Side-chain swaps in a nanobody against a LytTr domain

A protein surface that mixes charged groups with hydrophobic ones poses a chemical problem: a partner has to cover the greasy parts without stranding the polar ones away from water. The site considered here, on a LytTr DNA-binding domain-containing protein from Mucilaginibacter, was such a surface, with aspartates, histidines and lysines among leucine, valine and isoleucine. All structures and binding effects described below were predicted by computer, and none was measured in a laboratory.

Target sequence: MKQLLNFGTDFSLGAEPDNKKIRLVIYKKDLELVCRKTTLMEIKRFLDSTEEKLFKGRLQLLKDHDHILIKAKNEVAGITTRQALYNYLASVS

Starting nanobody: QVQLQESGGGLVQAGGSLRLSCAASAASSGISIAGWYRQAPGKERAAAAAALSRGRTYAADSVKGRFTISRDNAKNTVYLQMNSLKPEDTAVYYCAANDGSRPGWAYWGQGTQVTVSS

Residues are numbered sequentially along each chain, without an antibody numbering scheme. In the starting model, the nanobody's CDR1 loop met target H67, CDR2 lay against target D64 and H65, and CDR3 formed backbone hydrogen bonds with target F7 and I79. Every swap was in the nanobody, and each variant was made from the running best and compared with it.

The first variant, I33->A/S53->Q/R54->Y, had higher predicted affinity and became the running best. In CDR1, the smaller A33 kept contact with target H67 but gave up target I79. In CDR2, S53 had only grazed target D64, whereas the longer Q53 packed against target H67 and hydrogen-bonded to it. Y54 stayed against target H65 and traded packing on target D64 for a backbone hydrogen bond to it. Glutamine's reach may have helped, but the swaps arrived together and none could be credited alone.

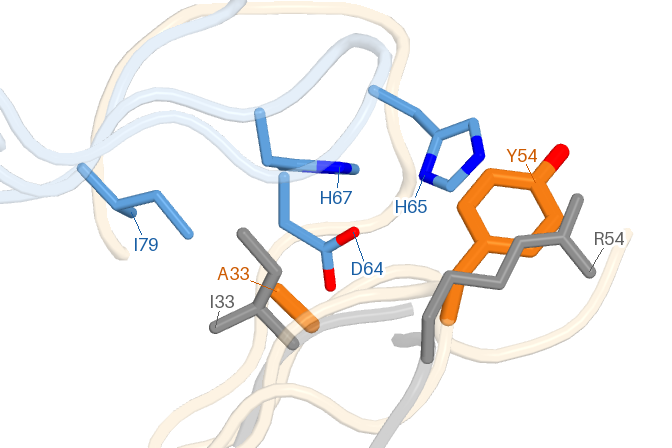
R54->Y and I33->A near target D64, H65, H67 and I79, with old side chains in gray, new ones in orange and target residues in blue. Dashes in these pictures mark polar contacts in a single prediction; some don't hold up in repeat predictions, and the text doesn't count them.

P103->M, in CDR3, was expected to be a weaker binder and was dropped. Proline had touched target L5, T80 and A84, while methionine kept only L5. The compact ring probably fitted this spot, and restrained the loop, better than a flexible chain did.

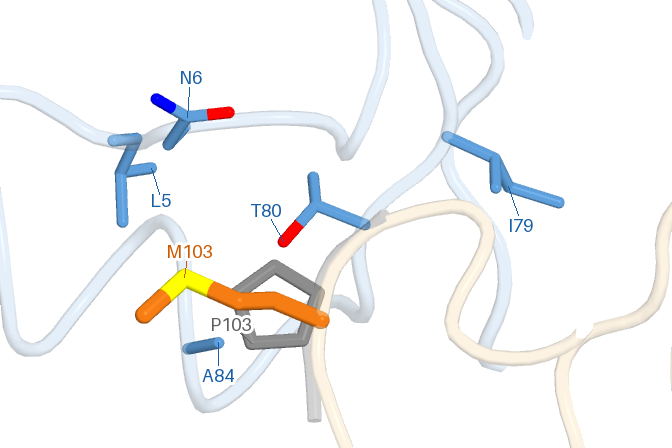
P103->M with target L5, T80 and A84.

With S32->T/R56->Y, predicted affinity rose, and both swaps were carried forward. In CDR1, T32 kept serine's hydrogen bond to target H67 and added packing against it. In CDR2, Y56 gave up arginine's salt bridge to target E52, retained the contacts with target D64, and reached target L62 and L69. An aromatic ring suits such a leucine patch, although its share of the gain was not isolated.

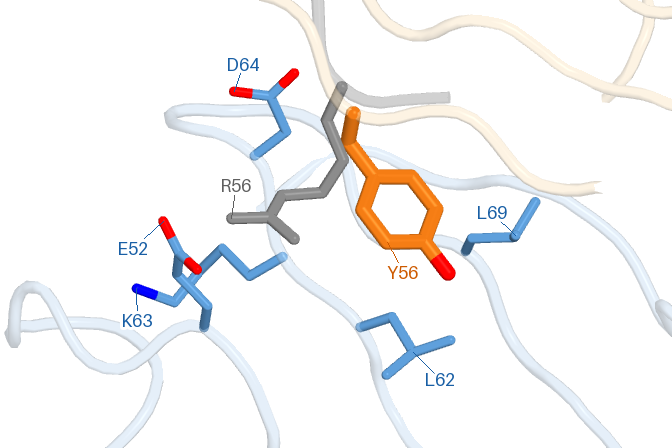
R56->Y with target E52, L62, D64 and L69.

L52->K/G100->S/W105->N was predicted to bind far more weakly and was discarded. No reliable complex emerged, so there were no new contacts to inspect. L52 of CDR2 had rested on target D64, H67 and I79. In CDR3, G100 had hardly met the target, while W105 had packed on target I79. Losing hydrophobic side chains was a plausible cause, but the blame could not be divided.

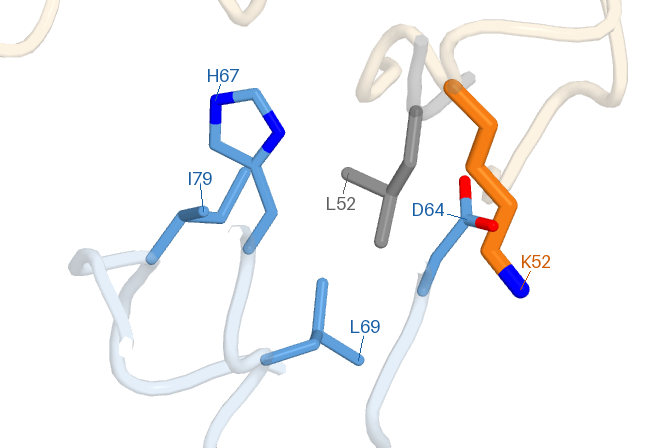
L52->K with target D64, H67, L69 and I79.

L52->N alone also gave much lower predicted affinity, again without a dependable binding arrangement. Asparagine is close to leucine in size but carries a polar amide. This suggested that the space between target D64, H67 and I79 needed a nonpolar occupant, despite the nearby charge.

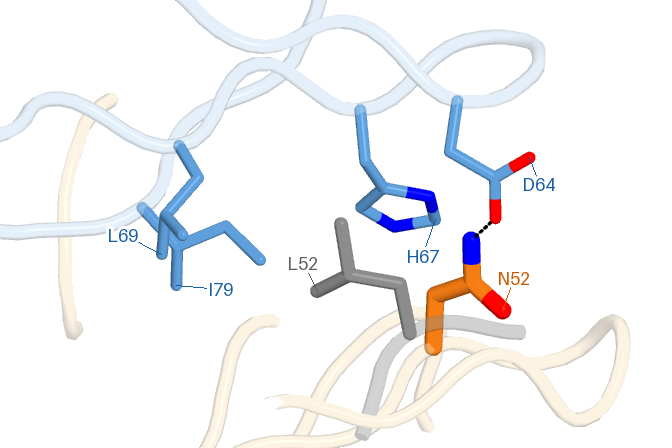
L52->N with target D64, H67, L69 and I79.

The variant T32->A/L52->F/Y58->W was expected to be a much weaker binder. A32 still touched target H67 but had no hydroxyl for the hydrogen bond. F52 kept leucine's contacts and added target L69. In CDR2, Y58 had spanned target L69, K71 and V76, whereas W58 met only V76. The larger rings may have shifted the fit, though the lost hydrogen bond could also have mattered.

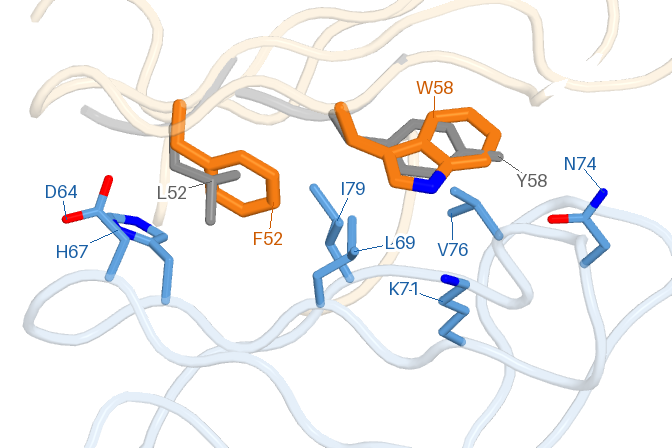
L52->F and Y58->W with target D64, H67, L69, K71, V76 and I79.

Predicted affinity fell sharply with W105->Q. Tryptophan had packed on target I79 while its backbone hydrogen-bonded to that of target F7. Glutamine merely brushed F7, and nanobody N98 lost a hydrogen bond to target H67. The large ring probably helped hold CDR3 where its backbone could pair with the target.

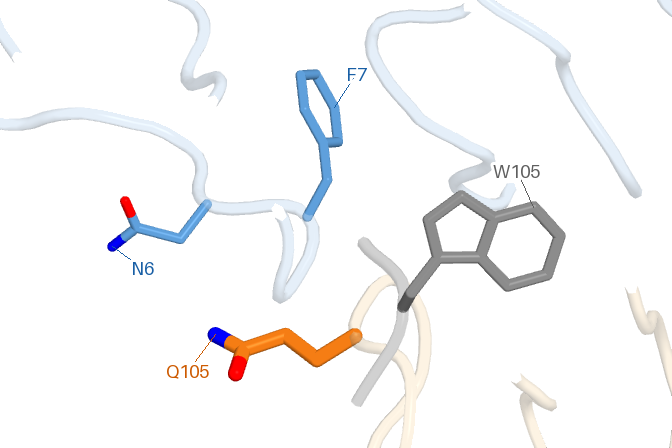
W105->Q near target N6 and F7, with the old binder laid onto the new pose.

Y58->W/G104->S had lower predicted affinity and was set aside. W58 again reached only target V76. In CDR3, G104 had formed a backbone hydrogen bond with target I79, which S104 lost while touching target F7. Glycine can allow close backbone approaches that a side chain obstructs, but either swap could have caused the decline.

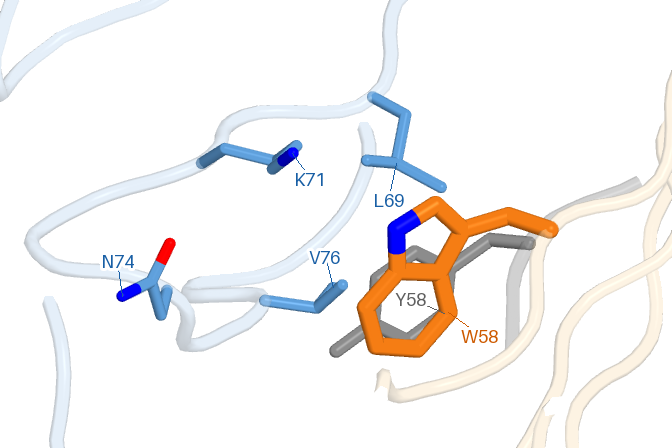
Y58->W with target L69, K71 and V76.

Y54->R, which restored the starting residue, left predicted affinity about the same, and tyrosine stayed. Both residues made the backbone hydrogen bond to target D64 and packed on target H65. Arginine also leaned on D64, with no evident benefit. A bond made through the backbone could explain why such different side chains served equally well.

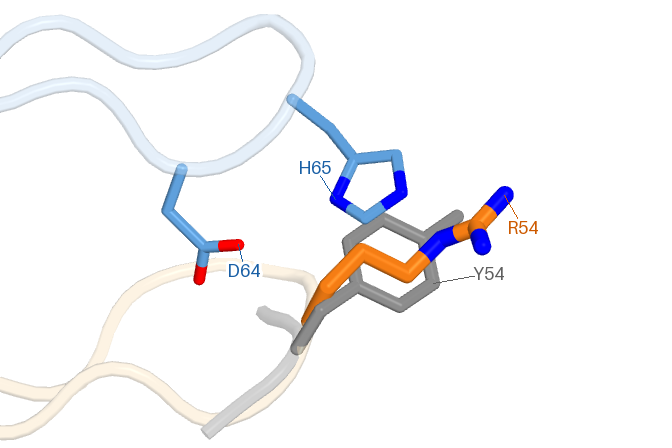
Y54->R with target D64 and H65.

G100->L was expected to be a stronger binder and took over as the running best. Glycine had scarcely reached target H67 and T81, but leucine packed against both and against target D66. Nanobody N98 also gained contact with target I79, although T32 and L52 each lost some packing. Leucine seemed to fill unused space, and even polar residues offer carbon surfaces for it to cover.

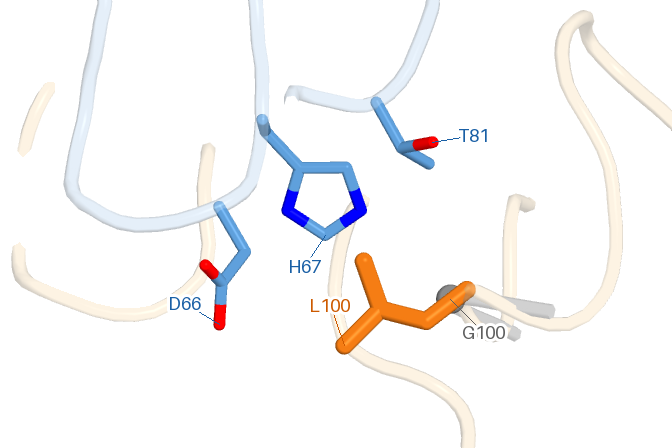
G100->L with target D66, H67 and T81.

For Y54->P/P103->L, predicted affinity was far lower, and no trustworthy complex was obtained. Proline has no backbone NH and restricts the chain's shape, which may have disrupted the bond from position 54 to target D64. The variant also removed the proline that had lain on target L5, T80 and A84, so the cause remained open.

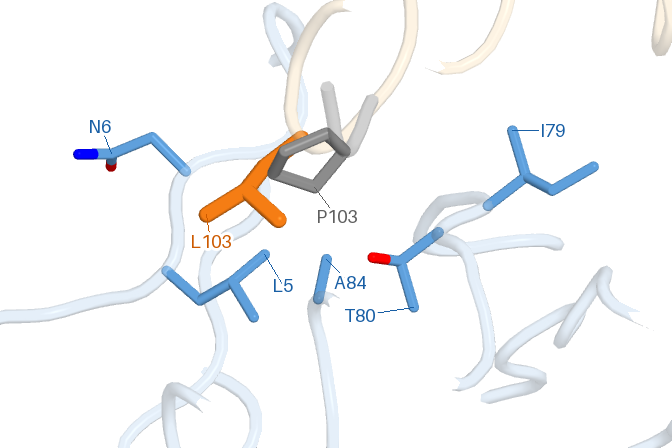
P103->L with target L5, T80 and A84.

L100->M/P103->H/G104->I, all in CDR3, was likewise expected to be a far weaker binder. M100 held no lasting contact where leucine had covered target D66, H67 and T81. H103 hydrogen-bonded to target T81 and kept A84, but left L5 and T80. I104 touched target F7 and lost the backbone bond to target I79. The new contacts apparently could not make up for the old.

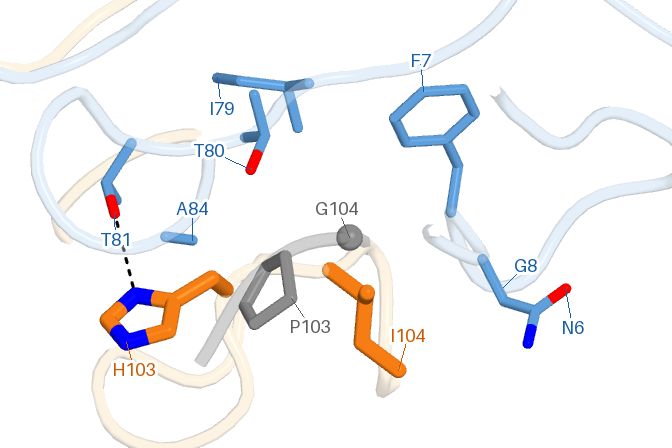
P103->H and G104->I with target F7, I79, T80, T81 and A84.

L52->Q brought a large drop in predicted affinity. Leucine had packed on target D64 and H67 in the running best, and with glutamine the complex could not be placed with confidence. A longer amide thus fared no better than asparagine, supporting the inference that this position needed a nonpolar side chain.

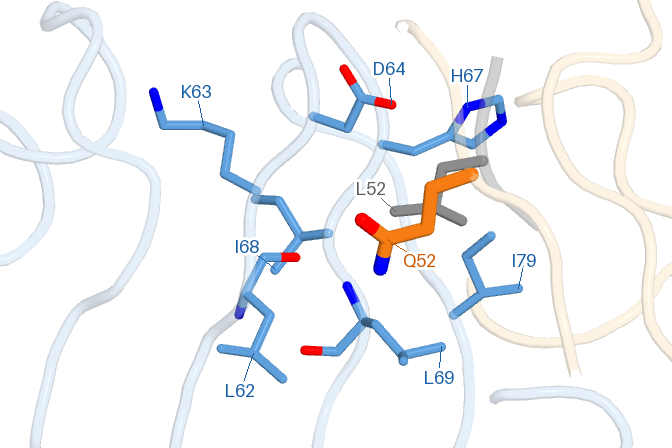
L52->Q near target D64, H67, L69 and I79, with the variant laid onto the earlier design's pose.

Y54->R/W105->F was predicted to be a much weaker binder. R54 behaved as before, and F105 kept both the backbone bond to target F7 and the packing on target I79, so the contacts did not explain the loss. Because Y54->R had been neutral earlier, suspicion fell on the smaller ring at 105.

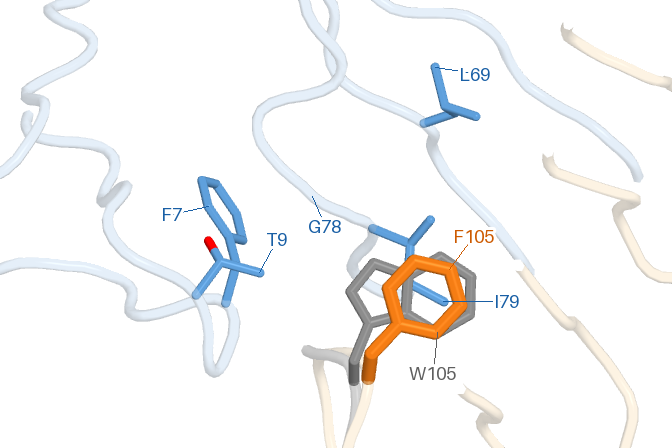
W105->F with target F7, G78 and I79.

Y54->R by itself, now in the design carrying L100, made no appreciable difference to predicted affinity and was not adopted. Arginine preserved the bond to target D64 and the packing on target H65. This pointed more firmly to W105->F as the damaging swap in the previous variant.

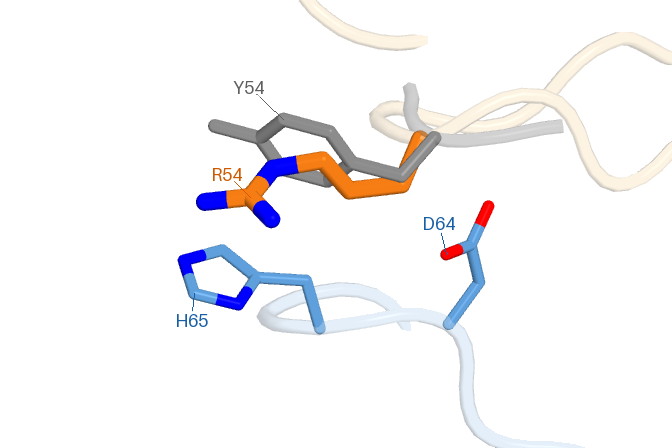
Y54->R with target D64 and H65.

G55->N, in CDR2, raised predicted affinity and became the running best. Glycine had been only marginally in touch with target D64, whereas N55 made a backbone hydrogen bond to it. Nanobody Q53 gained a similar bond and packed on target H65, while L52 picked up target L69 as Y58 let it go. Asparagine tolerates turn shapes often occupied by glycine, and may have settled the loop around the aspartate.

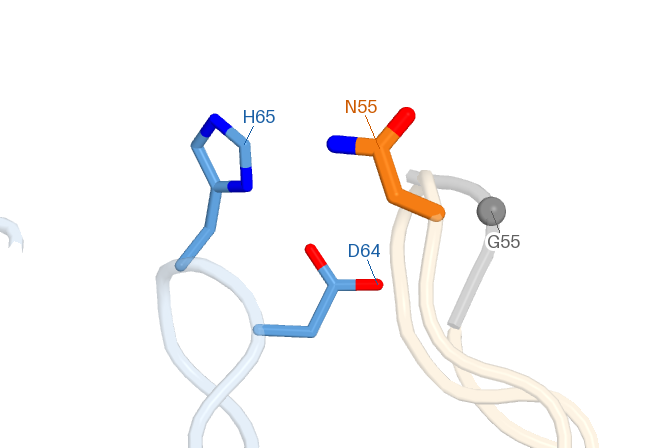
G55->N with target D64 and H65.

L100->N was expected to be a weaker binder, so leucine remained. Asparagine kept target H67 but lost target D66 and T81, and nanobody Q53 lost its packing on target H65 and a hydrogen bond to D66. Leucine's branched, nonpolar shape appeared to suit this spot better than an amide.

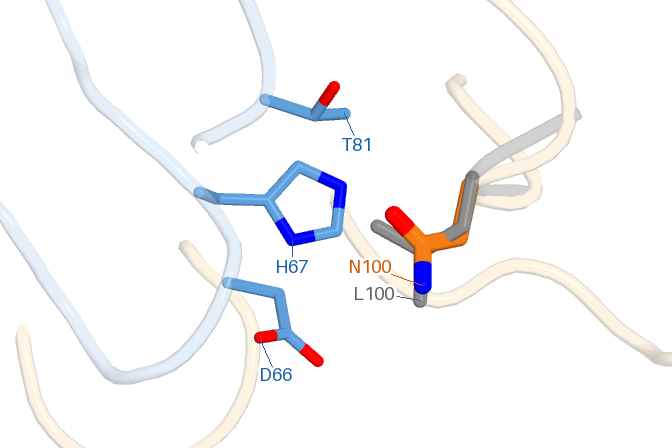
L100->N with target D66, H67 and T81.

With Y58->L, predicted affinity was much lower. Tyrosine had packed on target V76, while leucine met target L69 instead. Nanobody Q53 also lost its backbone bond to target D64, and N98 left target I79. Tyrosine's length and flat ring may have helped seat the wider interface.

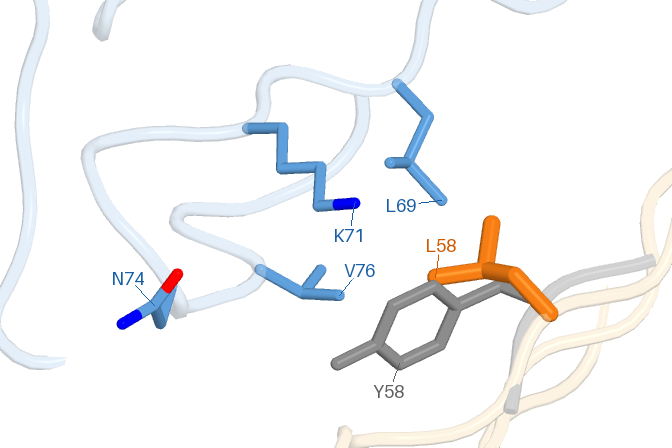
Y58->L with target L69, K71 and V76.

The best design overall was the G55->N variant, carrying S32->T/I33->A/S53->Q/R54->Y/G55->N/R56->Y/G100->L relative to the start. Its complex was modelled with confidence, and it was expected to be a far stronger binder than the starting nanobody.

Final sequence: QVQLQESGGGLVQAGGSLRLSCAASAASSGITAAGWYRQAPGKERAAAAAALQYNYTYAADSVKGRFTISRDNAKNTVYLQMNSLKPEDTAVYYCAANDLSRPGWAYWGQGTQVTVSS

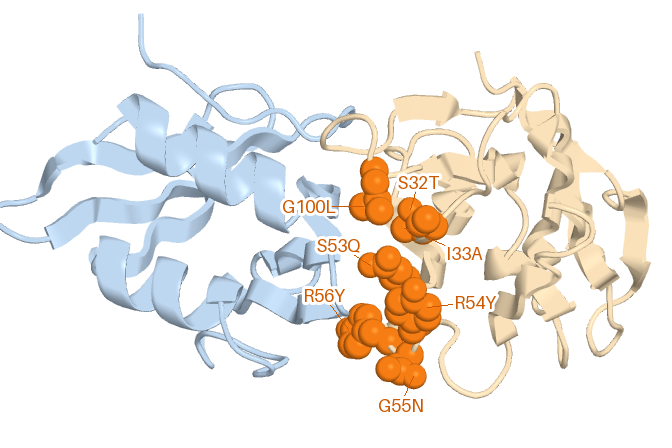
The whole final complex, with the target in pale blue, the binder in pale orange and side chains that differ from the start as orange spheres.

For this target, the predictions favored a CDR2 whose backbone, from 53 to 56, hydrogen-bonded to target D64, with asparagine preferred over glycine at 55 and either tyrosine or arginine at 54. The clearest side-chain preferences were leucine at 52 against target D64, H67 and L69, tyrosine at 58 on target V76, leucine at 100 over target D66, H67 and T81, proline at 103 by target L5 and A84, and tryptophan at 105 on target I79. T32, A33, Q53 and Y56 were favored only as parts of combinations. Glycine at 104 preserved backbone pairing with target I79, and framework E44 formed salt bridges with target K28 and K29, though its contribution was untested.

The predictions argued against polar side chains at 52, 100 and 105, methionine at 103 and leucine at 58. Phenylalanine at 105 was probably also unfavorable. Larger rings at 52 or 58, proline at 54 and any side chain at 104 appeared only in combinations with lower predicted affinity, so they called for caution.